Antibody mutations against a Spirurina MATH domain-containing protein

The surface this antibody Fv covers on a MATH domain-containing protein from Spirurina is made of strands and neighboring loops, where aromatic and aliphatic side chains lie among polar and charged ones. All structures and binding outcomes here come from computer prediction, and none has been measured experimentally.

Target sequence: MALPGNCLRSNIFRDAALPEACWQLCLYPGGKRLENANNVSLFLKMSSTSPTREVRIKVEYRFYFLNDNDQALFSNVNVGEFHAKPPKGGHSWGLRNIPRQKVSAAMDYQF

Starting antibody: VH: EVQLQQSGPELVKPGASVKISCKASGYSITFRAINWVKQSHGKSLEWIGDILALNGRISYNQKFKARATLTVDKSSSTAYMELRSLTSEDSAVYYCVKQGSAIVGEGGLDVWGTGTTVTVSS VL: DIVMTQSPASLAVSLGQRATISCRASKSLNLGYNIQLHWYQQKPGQPPKLLIYLVSKLESGVPVRFSGSGSGTDFTLNIHPVEEEDVATYYCQHSDYYTSTFGSGTKLEIK

Folding the sequences together gives this model.
């Protein structure tokens, strides 16, 4: 049983069009917070690649939720304004209450 | 039962191009990157690049970037690698390989294709 | 780019004994997410086969006599007990969003 706040993280990725930012998916199998504990939470996190450089960008992103045969059960499109202000960590947007199911997640994005 | 079936062996002249096909079955190629790997005569493995059909994202090993082109046809579930300006150093077995995770670069390379032997003869 | 260095290049082990294969990364792979360090087995005339992913997780169908461990820059594949069918070349691999790098391989033989 996963506890709220326990996080599984993807590798960090970057886009050449915005080299000052790096990105990571953060999955919370037991929900991000206690009030999300019956659900799964999934967030896209942006951080600055520099300990001092502030980054602000508006991103359209889509999460895909897949069954065991890699078929999309549903997807969710969001627009998030990400603002990383070092020395603070990153900035995340996402979904707090995804119904608990067997889930593989994929993502697509656009600046 | 996931399978990656590659096109047959190629015998080509120096300076020519080759285009290798990789047909996927048993899963959707939309959400898992296809990687391409070169294996020189019984030895080292070299990653050539990967392609994610979902959004058309491609990454190349810099060594191959000028001469390689990765494409995918979602409707036929087939990935392709074209390698141009061939020399004898390109004689090798080429594999297509499925990404183990829906996230690029994660989960290892879990299903390997049948391999395509390319022989560049003078 | 990260360079993966394997040792030894070849290894001869008696049946029933332990084989230990090392893989060293030129930079730490402790990057705040699951370590993308994987092991492959290649028998003569066959494609490589995934054995272990994420340092220590066995791929489906792989016998428990294979195990992986490590962190930082140093990683190990262990085979115990060694059996006849384990004659093969073993490769480590690291990958991220942009690139993938293989070790040079370790050939295992039965003495």
């Amino acid at each position: 049983m996963a506890l709220p706040g326990n996080c599984l993280r993807s590798n960090i990725f970057r886009d050449a069009a915005l080299p000052e930012a790096c990105w990571q998916l953060c999955l919370y199998p037991g929900g991000k917070r206690l009030e999300n504990a019956n659900n799964v939470s999934l967030f896209l996190k942006m951080s600055s690649t520099s300990p001092t450089r502030e980054v602000r960008i508006k991103v359209e992103y889509r999460f895909y939720f897949l069954n065991d045969n890699d078929q999309a059960l549903f997807s969710n499109v969001n627009v998030g304004e990400f603002h990383a202000k070092p020395p603070k960590g990153g900035h995340s947007w996402g979904l707090r209450n995804i119904p608990r199911q067997k889930v593989s997640a994929a993502m697509d994005y656009q600046f | 039962e996931v399978q990656l079936q590659q096109s047959g062996p190629e015998l080509v002249k120096p300076g020519a191009s080759v285009k290798i096909s990789c047909k996927a079955s048993g899963y959707s190629i939309t959400f898992r990157a296809i990687n391409w790997v070169k294996q020189s005569h019984g030895k080292s493995l070299e990653w050539i690049g990967d392609i994610l059909a979902l959004n058309g994202r491609i990454s190349y090993n810099q060594k191959f970037k000028a001469r390689a082109t990765l494409t995918v046809d979602k409707s036929s579930s087939t990935a392709y690698m074209e390698l141009r300006s061939l020399t004898s150093e390109d004689s090798a077995v080429y594999y297509c390989v499925k990404q183990g995770s829906a996230i690029v670069g994660e989960g290892g390379l879990d299903v390997w294709g049948t391999g395509t032997t390319v022989t560049v003869s003078s | 780019d990260i360079v993966m260095t394997q040792s030894p290049a070849s290894l001869a082990v008696s049946l029933g004994q332990r084989a230990t294969i090392s893989c060293r990364a030129s930079k730490s792979l402790n990057l705040g997410y699951n370590i993308q360090l994987h092991w492959y087995q290649q028998k003569p005339g066959q494609p490589p086969k995934l054995l272990i992913y994420l340092v220590s997780k066995l791929e489906s169908g792989v016998p428990v006599r294979f195990s992986g461990s490590g962190s930082g820059t140093d990683f190990t594949l262990n085979i115990h007990p060694v059996e006849e069918e384990d004659v093969a070349t073993y490769y480590c691999q690291h990958s991220d969003y942009y690139t993938s790098t293989f070790g040079s391989g370790t050939k295992l033989e039965i003495k």

Numbering runs sequentially along each chain. Antibody residues are labelled heavy-chain or light-chain, and the residues they contact are the target's. Each design is built on and compared with the baseline, the best design so far.

1. What do heavy-chain Asn55→Tyr, light-chain Tyr33→Leu and light-chain Tyr98→Phe do together? Predicted affinity falls sharply. The original residues respectively hydrogen-bond to Asp108, lie against the Arg9–Ile12 loop, and hydrogen-bond to the Arg14 backbone. The mutant cannot be placed reliably on the target, and no single mutation can be blamed.

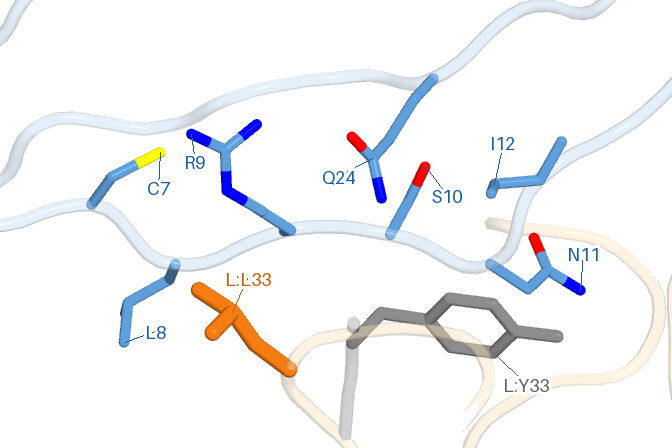
Light-chain Tyr33→Leu, laid onto the earlier pose beside target Cys7–Ile12 and Gln24, with the old side chain gray, the new one orange and the target blue. Here and below, any dashes link polar atoms that lie close in one sampled model; only those that persist from model to model count as bonds in the text.

2. How does heavy-chain Phe31→Tyr in CDR-H1 fare? It is a poorer predicted binder. The phenylalanine rests on Tyr64, Leu66, Ala72 and Ala106. The mutant's pose is uncertain, but this largely nonpolar patch may accommodate a hydroxyl badly.

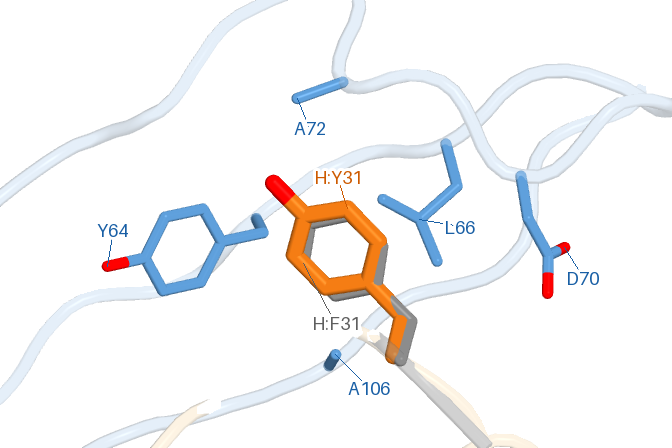
Heavy-chain Phe31→Tyr with target Tyr64, Leu66, Asp70, Ala72 and Ala106.

3. What follows from heavy-chain Gly107→Ser in CDR-H3? Predicted affinity rises greatly, and this becomes the baseline. Neither residue holds a steady target contact, so the effect is presumably indirect, perhaps through a less flexible loop. Heavy-chain Lys98 gains a salt bridge to Asp70, while heavy-chain Ser28 shifts from Asp70 to Gln71 and forms a backbone hydrogen bond with Asn69. Heavy-chain Glu106 loses a bond to the Asn11 backbone.

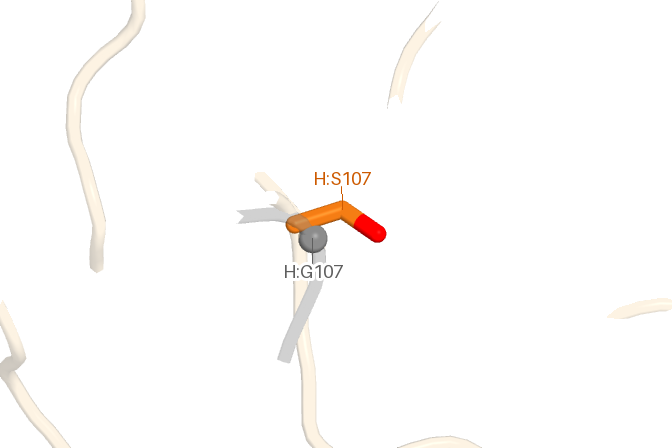
Heavy-chain Gly107→Ser, with no target residue near enough to draw.

4. What is the effect of heavy-chain Leu54→Phe in CDR-H2? The calculation strongly disfavors it. The ring keeps leucine's contacts with Tyr64 and Asp108 and also reaches Met107, but neighboring heavy-chain Asn55 loses its hydrogen bond and packing with Asp108. The extra bulk probably disturbs that pairing.

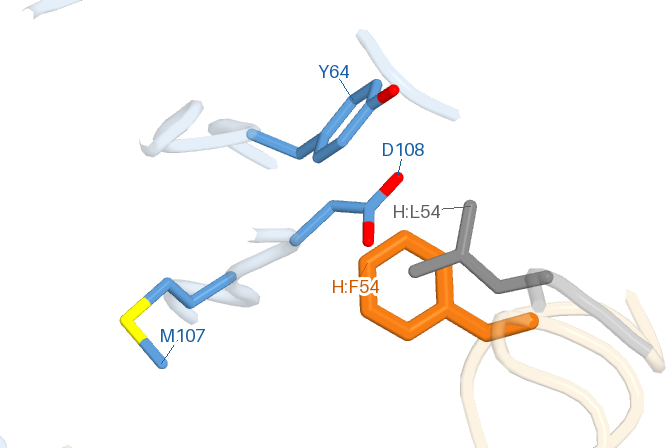
Heavy-chain Leu54→Phe with target Tyr64, Met107 and Asp108.

5. Does light-chain Tyr97→Leu in CDR-L3 make a difference? Predicted affinity is about unchanged, so the baseline stays. Leucine gives up the hydrogen bond to Asn11 and the contact with Ile12 but still lies against Asn11 and Phe13, which may be enough here.

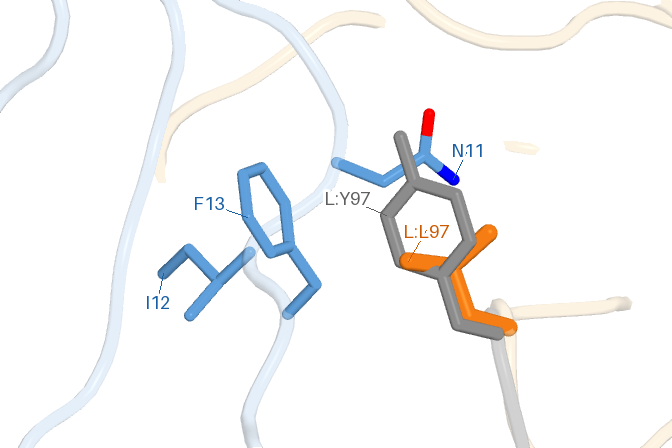
Light-chain Tyr97→Leu with target Asn11, Ile12 and Phe13.

6. How do heavy-chain Gly26→Gln, heavy-chain Gly105→Thr and light-chain Tyr98→Asn combine? The calculation rates them level with the baseline, which is retained. The glutamine, like the glycine, only grazes Asn69. The threonine turns a glancing contact with Ser10 into packing, while the asparagine lacks tyrosine's hold on Arg14. Gains and losses may cancel.

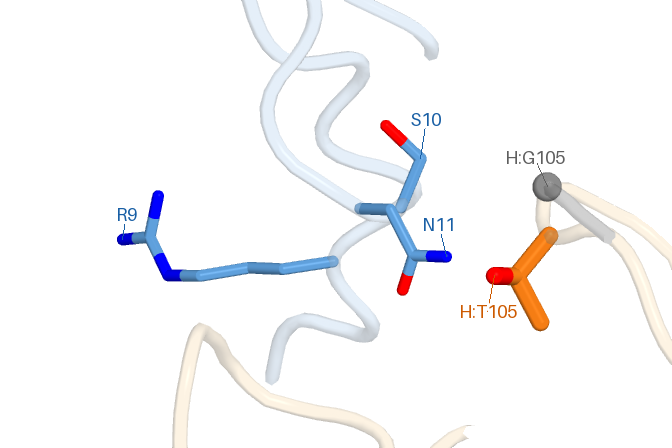
Heavy-chain Gly105→Thr with target Arg9, Ser10 and Asn11.

7. What happens with heavy-chain Arg57→Leu in CDR-H2? Predicted affinity falls. Arginine only brushes Asp108 and Tyr109, and leucine makes no lasting contact. So little contact explains little, though a positive charge may help near target Asp15 and Asp108.

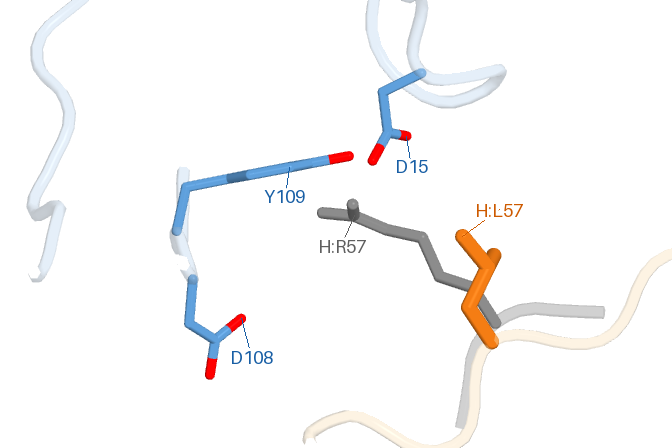
Heavy-chain Arg57→Leu with target Asp15, Asp108 and Tyr109.

8. Where does light-chain Gly32→Glu in CDR-L1 lead? It gives a better predicted binder and the new baseline. Glycine skims Arg9 and Gln24, and glutamate only skims Asn11, so the benefit probably comes through the neighbors. Light-chain Tyr33 trades packing on Ser10 and Asn11 for packing on Gln24 and a backbone hydrogen bond to Asn11. Light-chain Asn34 gains a bond to the Arg9 backbone.

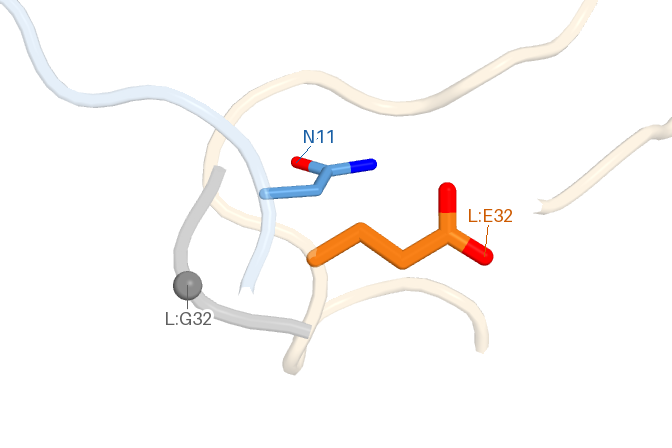
Light-chain Gly32→Glu beside target Asn11, with the old binder laid onto the new pose.

9. What does heavy-chain Tyr27→Lys in CDR-H1 do? Predicted affinity holds about steady, and the mutation is not kept. Lysine preserves the packing on Asn69 and adds a hydrogen bond to the Asp68 backbone, while heavy-chain Ser28 loses Gln71. The ring seems dispensable.

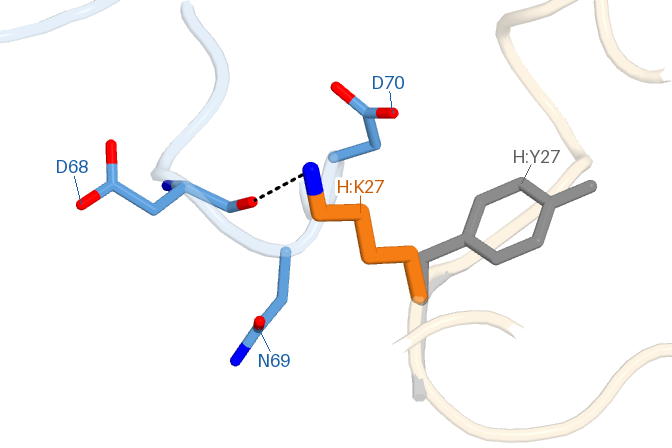
Heavy-chain Tyr27→Lys with target Asp68, Asn69 and Asp70.

10. And heavy-chain Gly26→Ser, next door? The calculation shows no real preference, leaving the baseline in place. Either residue scarcely meets Asn69, as expected at the rim of an interface. The bond from heavy-chain Asn55 to Asp108 also disappears, so its loss is not always costly.

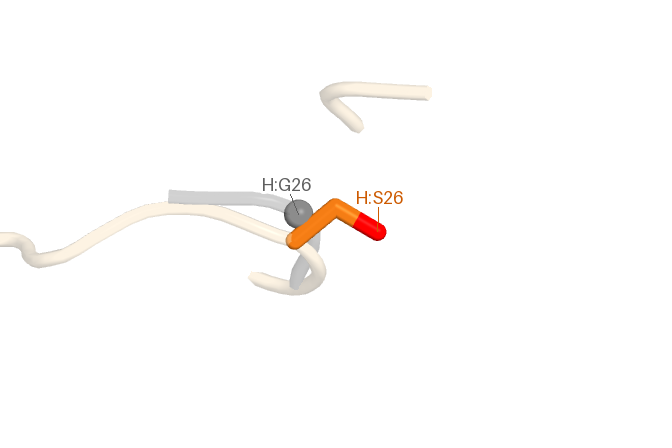
Heavy-chain Gly26→Ser, with no target residue within drawing range.

11. What comes of light-chain Asn30→Asp, Glu32→Gly and Tyr97→Phe together? The design is a much poorer predicted binder. Position 30 has no steady contact either way, and the restored glycine grazes Arg9. The phenylalanine keeps Phe13 and reaches Arg14 but loses tyrosine's packing and hydrogen bond with Asn11. Light-chain Tyr33 loses Arg9, Gln24 and its backbone bond to Asn11. Undoing design 8 plausibly contributes, though the mutations cannot be separated.

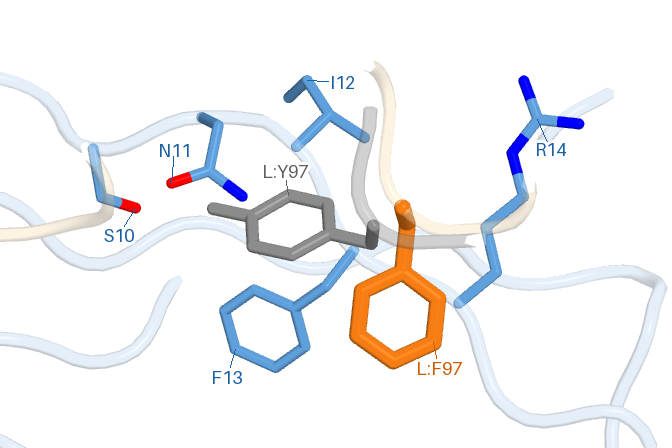
Light-chain Tyr97→Phe with target Ser10–Arg14.

12. How does heavy-chain Arg32→Leu in CDR-H1 compare? Predicted affinity drops steeply. Arginine forms a salt bridge with Asp70 and a hydrogen bond to Ser104. Leucine still touches Asp70 but can make neither interaction, suggesting that this site needs the charged, hydrogen-bonding tip.

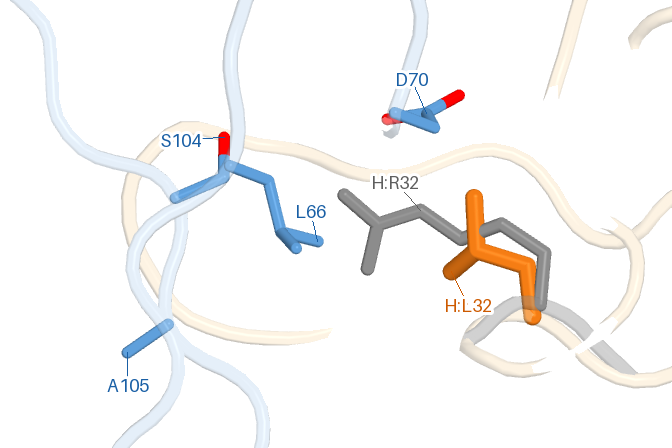
Heavy-chain Arg32→Leu with target Leu66, Asp70, Ser104 and Ala105.

13. What about heavy-chain Ile103→Tyr in CDR-H3? It is a comparable predicted binder, and the baseline stands. Isoleucine packs against Leu8 and Leu27, whereas tyrosine makes only light contact with Leu27 and Val103–Ala105. Heavy-chain Arg57 also loses a salt bridge to Asp15. The contacts do not explain why this costs so little.

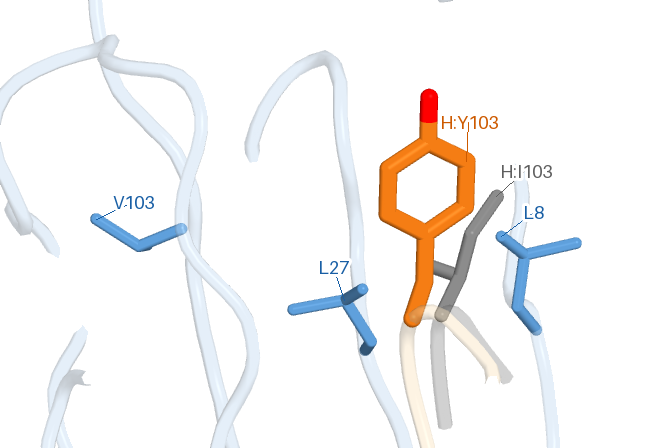
Heavy-chain Ile103→Tyr with target Leu8, Leu27 and Val103.

14. What results from heavy-chain Tyr27→Ala, heavy-chain Ala102→Leu and light-chain Tyr98→Leu? The calculation favors the combination, and all three enter the baseline. Alanine keeps the contact with Asn69, the heavy-chain leucine newly brushes Ser104, and the light-chain leucine drops the bond to the Arg14 backbone. Light-chain Tyr97 now packs on Arg14 and heavy-chain Ser28 on Asp70, while heavy-chain Lys98 loses its salt bridge. These mixed changes single out no cause.

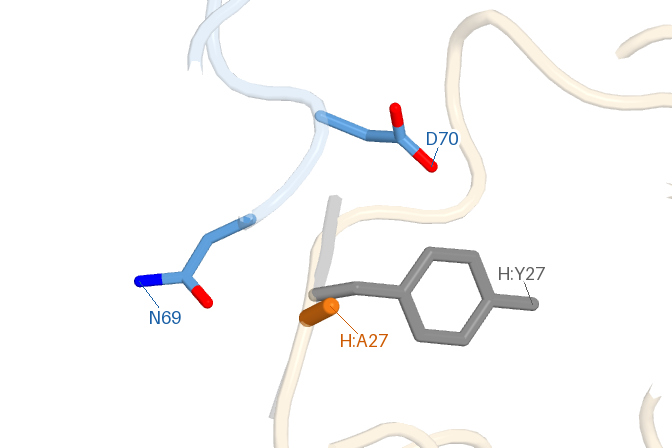
Heavy-chain Tyr27→Ala with target Asn69 and Asp70.

15. What does heavy-chain Phe31→Leu bring? It makes a far poorer predicted binder. Leucine still meets Tyr64, Leu66 and Ala72 but misses Ala106, and heavy-chain Ser28 loses its hold on Asn69 and Asp70. Taken with design 2, this suggests the patch suits a full, nonpolar ring.

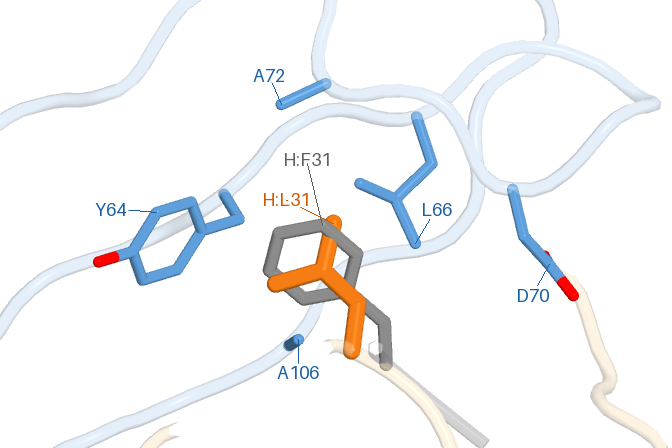
Heavy-chain Phe31→Leu with target Tyr64, Leu66, Asp70, Ala72 and Ala106.

16. How do heavy-chain Leu54→Phe, heavy-chain Asn55→Ser and light-chain Tyr33→Ile fare together? They are heavily disfavored by the calculation. The phenylalanine again adds Met107, the serine hardly reaches Asp108 and loses the hydrogen bond, and the isoleucine keeps Arg9 and Asn11 but gives up Ile12 and Gln24. Design 4 implicates the phenylalanine, while the others' share is unknown.

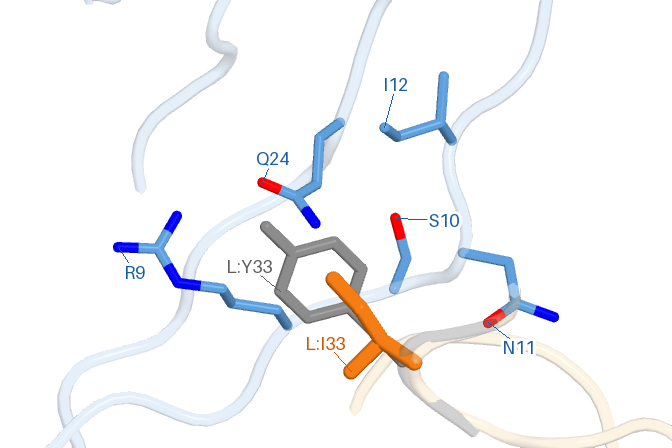
Light-chain Tyr33→Ile with target Arg9–Ile12 and Gln24.

17. What does heavy-chain Asn55→Ile do alone? Predicted affinity falls a long way. Isoleucine packs against Asp108 but cannot hydrogen-bond to it, and heavy-chain Phe31 and Ser28 lose Ala106 and Asp70 respectively. Given design 10, the missing bond is probably only part of the cost, and a branched, nonpolar group beside the carboxylate may add to it.

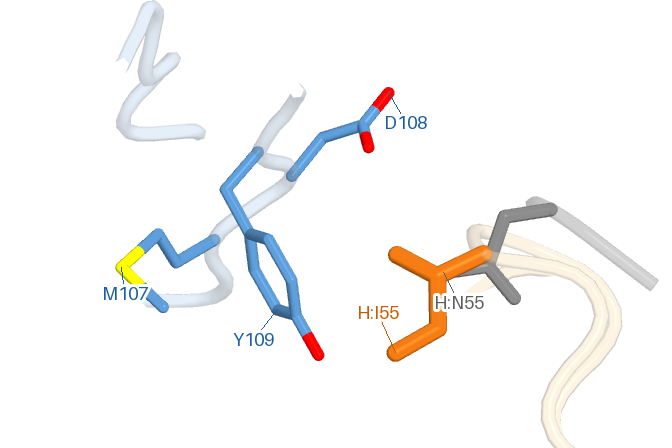
Heavy-chain Asn55→Ile with target Met107, Asp108 and Tyr109.

The best design overall is design 14, a far better predicted binder than the starting antibody, with a confidently modelled interface. It carries heavy-chain Tyr27→Ala, Ala102→Leu and Gly107→Ser, and light-chain Gly32→Glu and Tyr98→Leu.

Final antibody: VH: EVQLQQSGPELVKPGASVKISCKASGASITFRAINWVKQSHGKSLEWIGDILALNGRISYNQKFKARATLTVDKSSSTAYMELRSLTSEDSAVYYCVKQGSLIVGESGLDVWGTGTTVTVSS VL: DIVMTQSPASLAVSLGQRATISCRASKSLNLEYNIQLHWYQQKPGQPPKLLIYLVSKLESGVPVRFSGSGSGTDFTLNIHPVEEEDVATYYCQHSDYLTSTFGSGTKLEIK

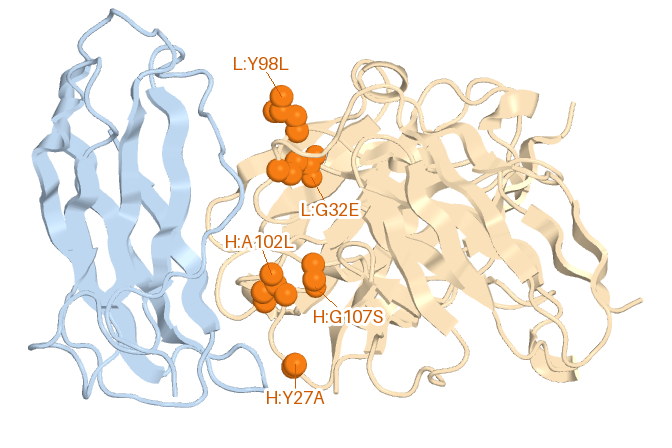
The final complex, with the target pale blue, the antibody pale orange and the side chains that differ from the start as orange spheres.

On the heavy chain, the predictions favor Phe31 on the target's nonpolar patch around Tyr64 and Leu66, Arg32 against target Asp70, and a modestly sized Leu54 beside a polar Asn55 at target Asp108. Heavy-chain Arg57 is preferred to leucine and ends up paired with target Asp15, while heavy-chain Ile103 and Val104 cover target leucines. Light-chain Tyr33 and Asn34 hold the target's Arg9–Ile12 loop, though neither is tested alone.

The calculation also favors heavy-chain Ser107 and light-chain Glu32 over glycine, apparently through their effects on other residues. Heavy-chain positions 26, 27 and 103 and light-chain position 97 tolerate some change. The predictions argue against adding a hydroxyl to or shrinking heavy-chain Phe31, placing an aromatic ring at heavy-chain position 54, and putting nonpolar side chains in place of the polar or charged partners of the target's aspartates.